Interviewer: The target is Carrier domain-containing protein.

Target sequence: MSTLSNAANDPIRDYIVQEFLAGEDAEDLTDDFDLIESTVVNSLGLVRLISWISDTYGIPVDDIPLEPAAYRTLADIRDFVGRAAPAVA

Starting minibinder: SPEKSSKELAKILEEHYEEVMEEVRKNKIPDKEEVIEEFREKIKKIVSEEEVKILIKLIKILLWFLFN

Predicted complex (target, then binder):
């Protein structure tokens, strides 16, 4: 794989495709796609996503935002993870 | 620090989620704080105090969807 700057090395997008889209990779799933309004991620789905983020990136759940709006899009999720992950600090 | 991973705690929430939703559906007045306290009483028997705090945080996210 010579093009790693695309979605090929994007664990958050990969998780959402696998867990919420039944493995169907959709070109419409852009970084600005509203995961919540579209119901791709529902309330229980958000709990699962947050838990996966916490375990995967070593972020204590206590440090994770309570507001679902922080997880509305892929861009939002990546911004939060990039700021909170211990490897960034 | 919690002994259970965040994934394990989320599974505990999922196991009790239907009980919480059943209480809401029975037309009990939906009071966020009352739902949270009922959930707390159930989970404090099976997880540590620190894990209770985490689970309360997670259920608040679920309730945000239901009441907003």
């Amino acid at each position: 794989m010579s093009t790693l700057s695309n979605a090929a090395n994007d664990p958050i997008r990969d998780y959402i495709v696998q867990e919420f889209l039944a493995g169907e990779d959709a070109e419409d799933l852009t970084d600005d796609f509203d995961l919540i309004e579209s119901t791709v991620v529902n309330s229980l789905g958000l709990v699962r996503l947050i838990s996966w983020i916490s375990d995967t990136y070593g972020i204590p759940v206590d440090d994770i935002p309570l507001e679902p709006a922080a997880y509305r899009t892929l861009a939002d999720i990546r911004d939060f993870v990039g700021r909170a992950a211990p490897a960034v600090a | 620090s919690p002994e259970k991973s965040s994934k394990e705690l989320a599974k505990i929430l999922e196991e009790h989620y239907e009980e919480v939703m059943e209480e809401v559906r029975k037309n009990k007045i939906p009071d966020k704080e009352e739902v949270i306290e009922e959930f707390r009483e159930k989970i404090k028997k099976i997880v540590s105090e620190e894990e209770v705090k985490i689970l309360i945080k997670l259920i608040k996210i679920l309730l945000w969807f239901l009441f907003n």

All structures and effects on binding here are computed, not measured.

What happens with Lys7Gln and Leu62Phe in the binder?

Designer: Predicted affinity is higher, and this design becomes the running best. In helix 1, Gln7 keeps the backbone hydrogen bond to target Asp55, adds a side-chain one, and rests against target Ser51, Trp52 and Asp55. In helix 3, Phe62 covers target Ser43, Leu44 and Val47, as leucine does. The new contacts point to glutamine, but the two effects can't be separated.

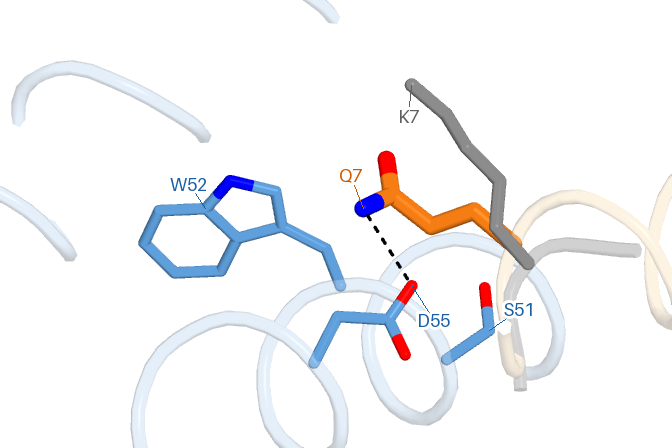
Lys7Gln beside target Ser51, Trp52 and Asp55, with the old side chain gray, the new one orange and target residues blue. Dashes in these pictures mark polar contacts in a single prediction; the description keeps to bonds found in a majority of the models.

Interviewer: What about Ala10Phe with Leu58Pro?

Designer: That ranks far worse, and the binder can't be placed reliably. Binder Ala10 only grazes target Val47 and Ser51, while Leu58 lies against that valine. Proline probably disrupts helix 3, and phenylalanine may be too bulky for its spot in helix 1.

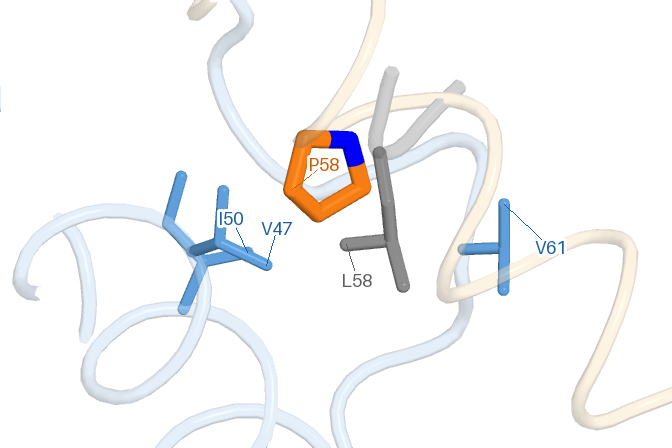
Leu58Pro near target Val47, Ile50 and Val61.

Interviewer: And Tyr17Ser with Ile61Val?

Designer: The pair is predicted to improve binding, so both carry forward. Binder Val61 retains isoleucine's hydrophobic contacts with target Leu46, Ile50 and Leu66, and adds Val47. Serine at 17, in helix 1, gives up only a glancing contact with target Leu44. Binder Lys57 also trades hydrogen bonds to the target backbone for a salt bridge with target Asp62, so the gain may be partly indirect.

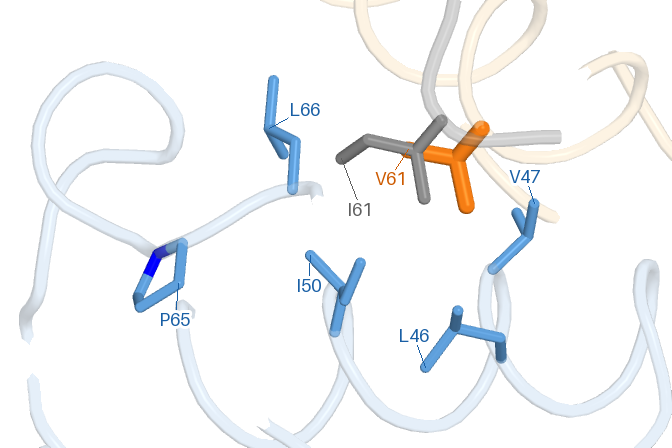
Ile61Val among target Leu46, Val47, Ile50 and Leu66.

Interviewer: How does Leu58Tyr fare?

Designer: It ranks better and joins the running best. Leucine meets only target Val47, whereas tyrosine also reaches target Ser51 and Val61. A larger ring with a polar tip plausibly suits this partly oily, partly polar patch.

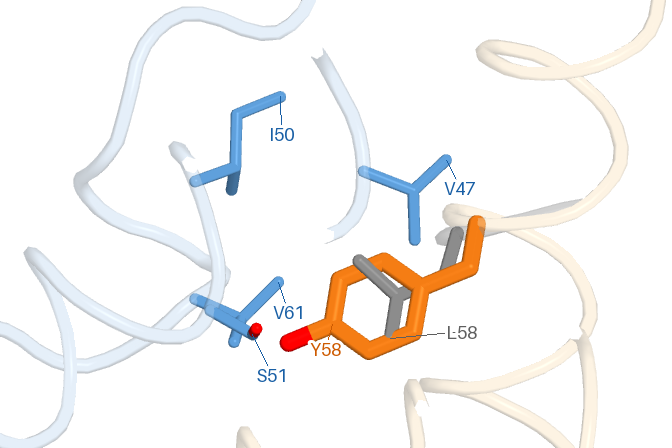
Leu58Tyr with target Val47, Ile50, Ser51 and Val61.

Interviewer: What does Lys57Leu do, next door in helix 3?

Designer: Predicted affinity is much lower. Leucine still touches target Leu66, but it can't form lysine's salt bridge with target Asp62. That charge pair appears to matter a great deal.

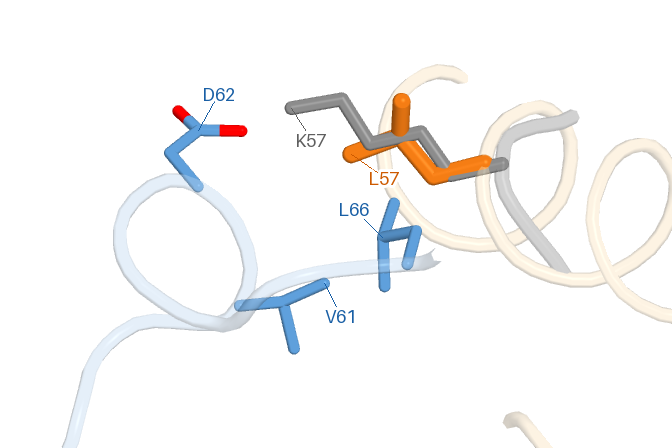
Lys57Leu near target Val61, Asp62 and Leu66.

Interviewer: Suppose Ser6Val, Glu14Phe and Phe62Ile come together.

Designer: The design ranks far worse, with no dependable bound structure. In the running best, Ser6 hydrogen-bonds to target Ser54, Glu14 leans on target Leu44, and Phe62 covers target Ser43 and Leu44. The changes remove a hydroxyl, a charge and a ring at those sites, and the contacts can't say which matters.

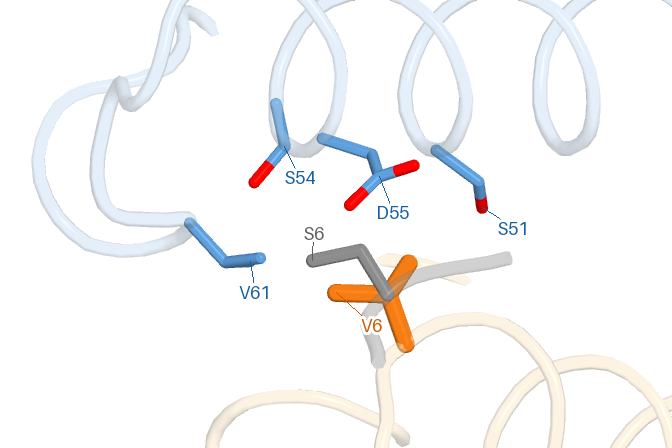
Ser6Val beside target Ser51, Ser54 and Asp55.

Interviewer: What comes of Ser6Tyr, Lys53Arg and Leu66Gln?

Designer: Predicted affinity is higher, and all three enter the running best. Tyr6 gives up serine's hydrogen bond to target Ser54, but spreads across target Ser51, Ser54, Asp55, Pro60 and Val61, and hydrogen-bonds to that valine's backbone. Binder Tyr58 loses its contact with the same valine.

In helix 3, neither old residue has a steady target partner. Now Arg53 forms a salt bridge with target Asp62, while Gln66 just brushes target Ser43. Tyrosine and arginine look the likelier contributors.

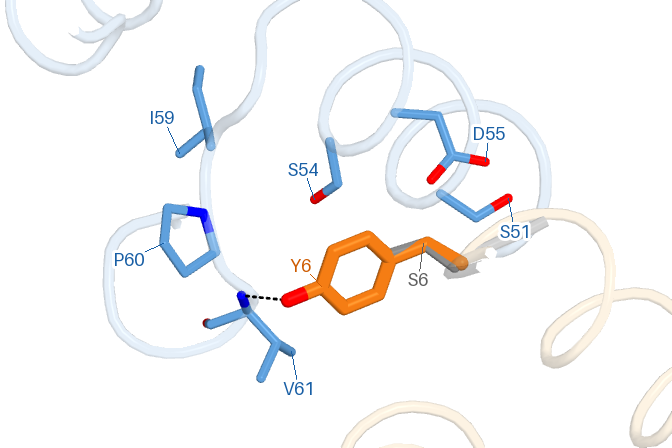
Ser6Tyr with target Ser51, Ser54, Asp55, Pro60 and Val61.

Interviewer: And Tyr6Ser with Lys57Leu?

Designer: They are predicted to impair binding severely. Ser6 regains its bond to target Ser54 but no longer reaches target Pro60 or Val61. Leu57 loses that valine too, along with the salt bridge to target Asp62. Binder Tyr58 touches the valine again, which apparently doesn't compensate.

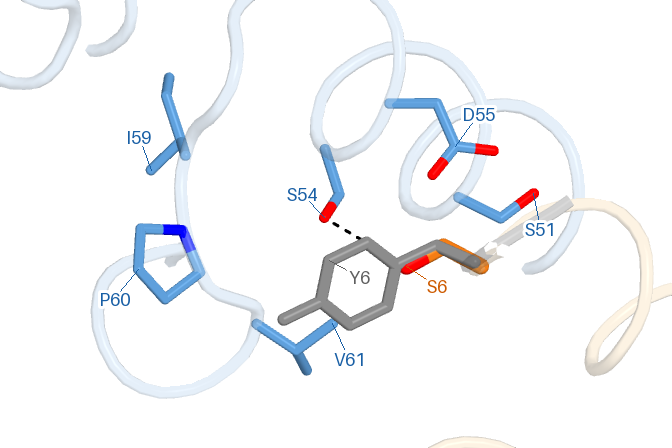
Tyr6Ser near target Ser54, Pro60 and Val61.

Interviewer: How about Ser5Gly and Glu14Ala?

Designer: This design ranks far worse, and its position on the target is uncertain. Binder Ser5, in the loop before helix 1, only skims target Asp55, and Glu14 rests on target Leu44. Such modest contacts don't readily explain the drop, though glycine might loosen the start of the helix.

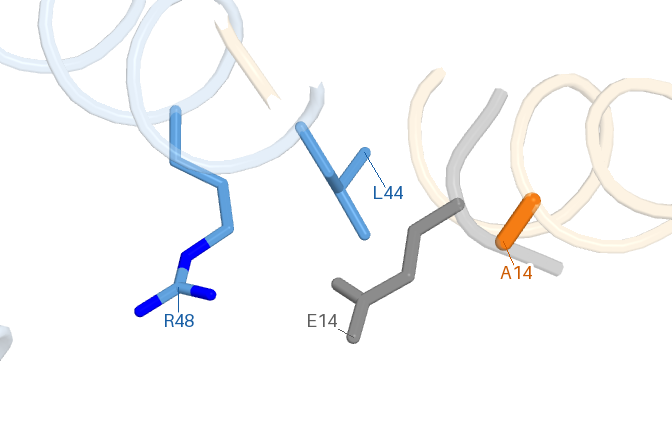
Glu14Ala, laid onto the earlier design's pose, near target Leu44 and Arg48.

Interviewer: What is the effect of Arg53Lys with Gln66Lys?

Designer: Predicted affinity is lower. Neither lysine holds a stable contact, so position 53 loses its salt bridge to target Asp62 and position 66 its faint touch on target Ser43. Positive charge alone seems insufficient at 53. Arginine's reach and broad charged tip may help, although the other change could share the blame.

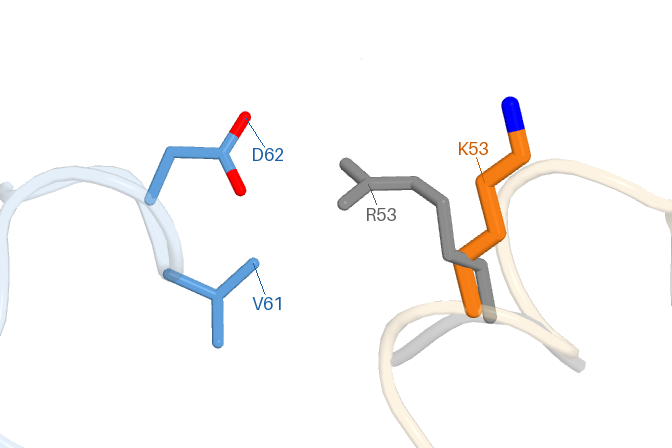
Arg53Lys beside target Val61 and Asp62.

Interviewer: Where do Ala10Glu and Phe62Trp land?

Designer: They rank far worse, and no trustworthy complex emerges. Glutamate would put a charge where alanine sits close to target Val47, and tryptophan may crowd the spot phenylalanine fills against target Ser43 and Leu44. Either could be responsible.

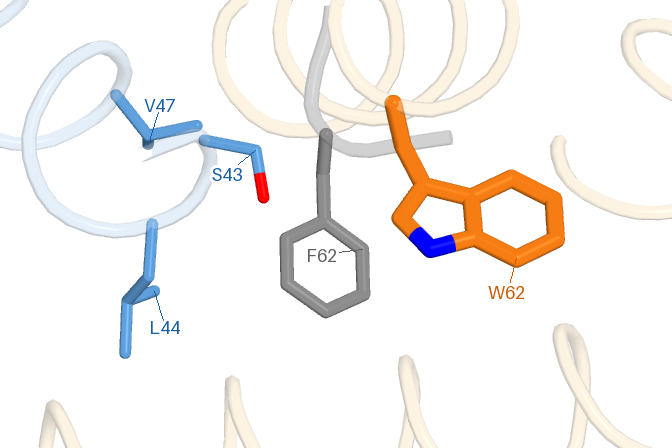
Phe62Trp with target Ser43, Leu44 and Val47.

Interviewer: What about Gln7Leu and Lys57Arg?

Designer: Predicted affinity is far lower. Leu7 keeps glutamine's packing and backbone bond, but has no amide for the side-chain hydrogen bond to target Asp55. Arg57, though still positive, bonds to the backbone of target Val61 and Ile64 instead of pairing with Asp62. Binder Tyr6 also slips off target Pro60. The lost polar links are plausible causes.

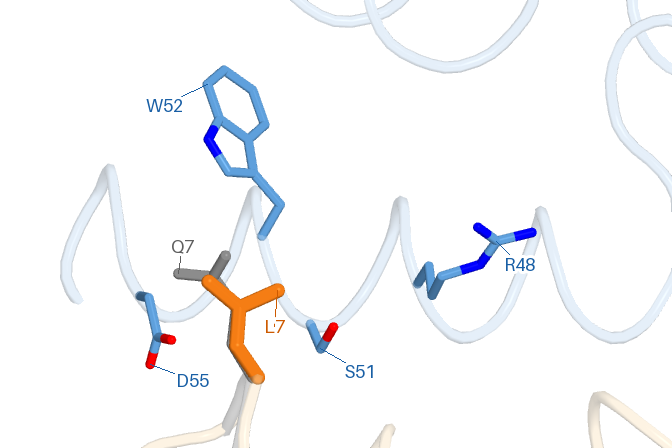
Gln7Leu near target Ser51, Trp52 and Asp55.

Interviewer: And if Gln7Leu comes with Phe62Gly?

Designer: That is predicted to impair binding sharply too. The side-chain bond to target Asp55 goes again, and glycine leaves only marginal contact with target Ser43 and Val47 in place of a ring over Ser43 and Leu44. It may also destabilize helix 3. A new salt bridge from binder Glu14 to target Arg48 doesn't rescue the design.

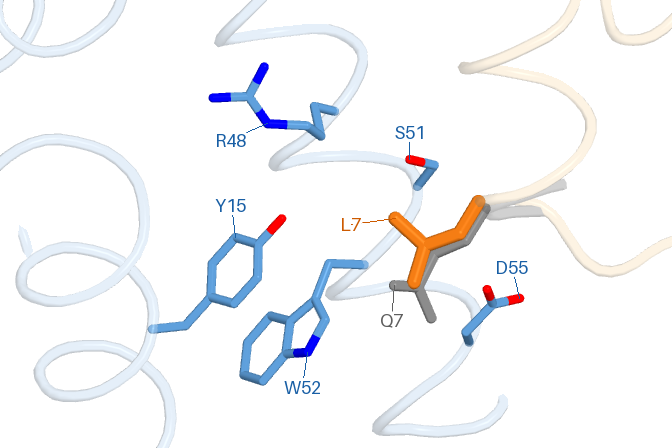
Gln7Leu with target Arg48, Ser51, Trp52 and Asp55.

Interviewer: What does Tyr6Ala do alone?

Designer: It ranks far worse. Alanine keeps the contact with target Ser51 and the backbone bond to Asp55, but loses the ring's wider coverage and the hydrogen bond to target Val61. Binder Lys57 leaves that valine as well. As a single change, this shows that the running best depends on the tyrosine side chain.

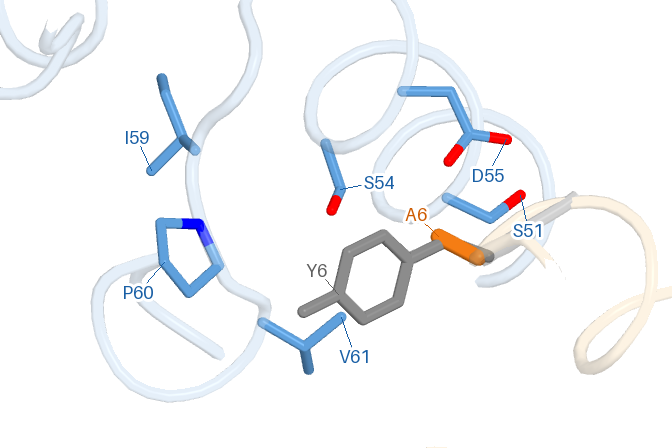
Tyr6Ala beside target Ser51, Asp55, Pro60 and Val61.

Interviewer: How do Tyr6Ser and Glu14Asp compare with the running best?

Designer: Their predicted affinity is lower. Asp14 still meets target Leu44, but Ser6 loses target Pro60 and Val61, and binder Phe65 loses target Leu46. The drop is smaller than with Tyr6Ala, perhaps because Ser6 hydrogen-bonds to target Ser54 and binder Ser5 gains a bond to target Asp55.

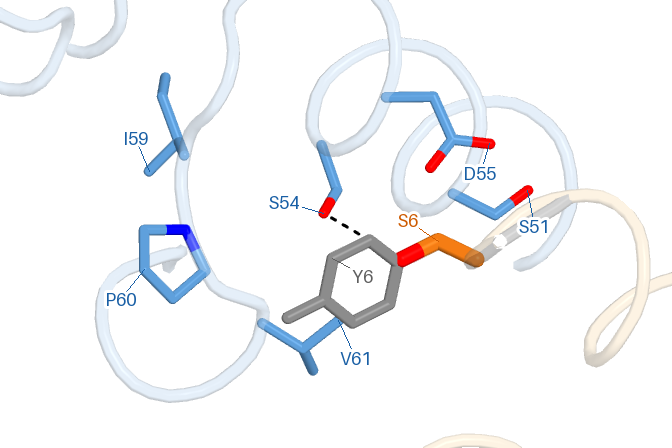
Tyr6Ser with target Ser54, Asp55, Pro60 and Val61.

Interviewer: And Leu13Lys?

Designer: It ranks far worse, leaving the binding arrangement unresolved. Leu13, in helix 1, sits against target Val47. Lysine would bring a charge into that hydrophobic contact, which is probably costly.

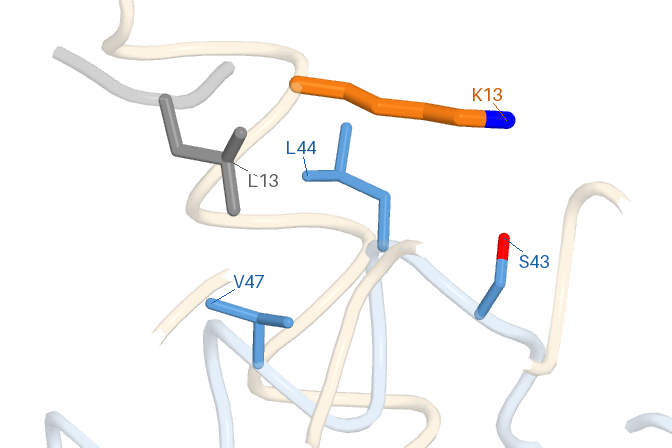
Leu13Lys, laid onto the earlier design's pose, near target Ser43, Leu44 and Val47.

Interviewer: Which design is best overall?

Designer: The one carrying Ser6Tyr, Lys7Gln, Tyr17Ser, Lys53Arg, Leu58Tyr, Ile61Val, Leu62Phe and Leu66Gln. It ranks far better than the start, and its interface is predicted with confidence.

Its sequence: SPEKSYQELAKILEEHSEEVMEEVRKNKIPDKEEVIEEFREKIKKIVSEEEVRILIKYIKVFLWFQFN

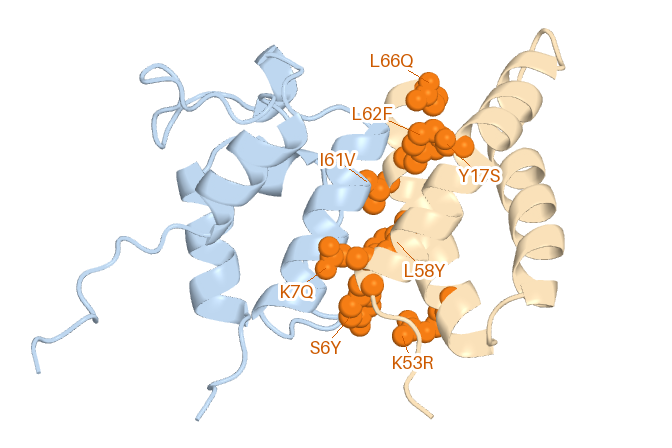
The whole final complex, with the target pale blue, the binder pale orange and side chains that differ from the start as orange spheres.

Interviewer: So what does this target want from a binder?

Designer: The predictions favor a hydrophobic center flanked by specific polar contacts. Binder Leu13, Tyr58 and Val61 gather around target Val47, and binder Ile54 meets target Val61. The binder's aromatic Phe62 covers target Ser43 and Leu44, while its Trp64 and Phe65 lie against target Pro68.

On helix 1, they favor tyrosine at 6 to reach the target loop around Val61, and glutamine at 7 to hydrogen-bond with target Asp55. On helix 3, they favor arginine at 53 and lysine at 57, both paired with target Asp62. Single changes support binder Tyr6, Leu13, Lys57 and Tyr58; the other preferences rest on combined changes or contacts alone.

They argue against shrinking position 6, putting lysine at 13 or removing the charge at 57. Less conclusively, they disfavor proline or glycine in helix 3, bulk or charge at 10, and treating lysine and arginine as interchangeable.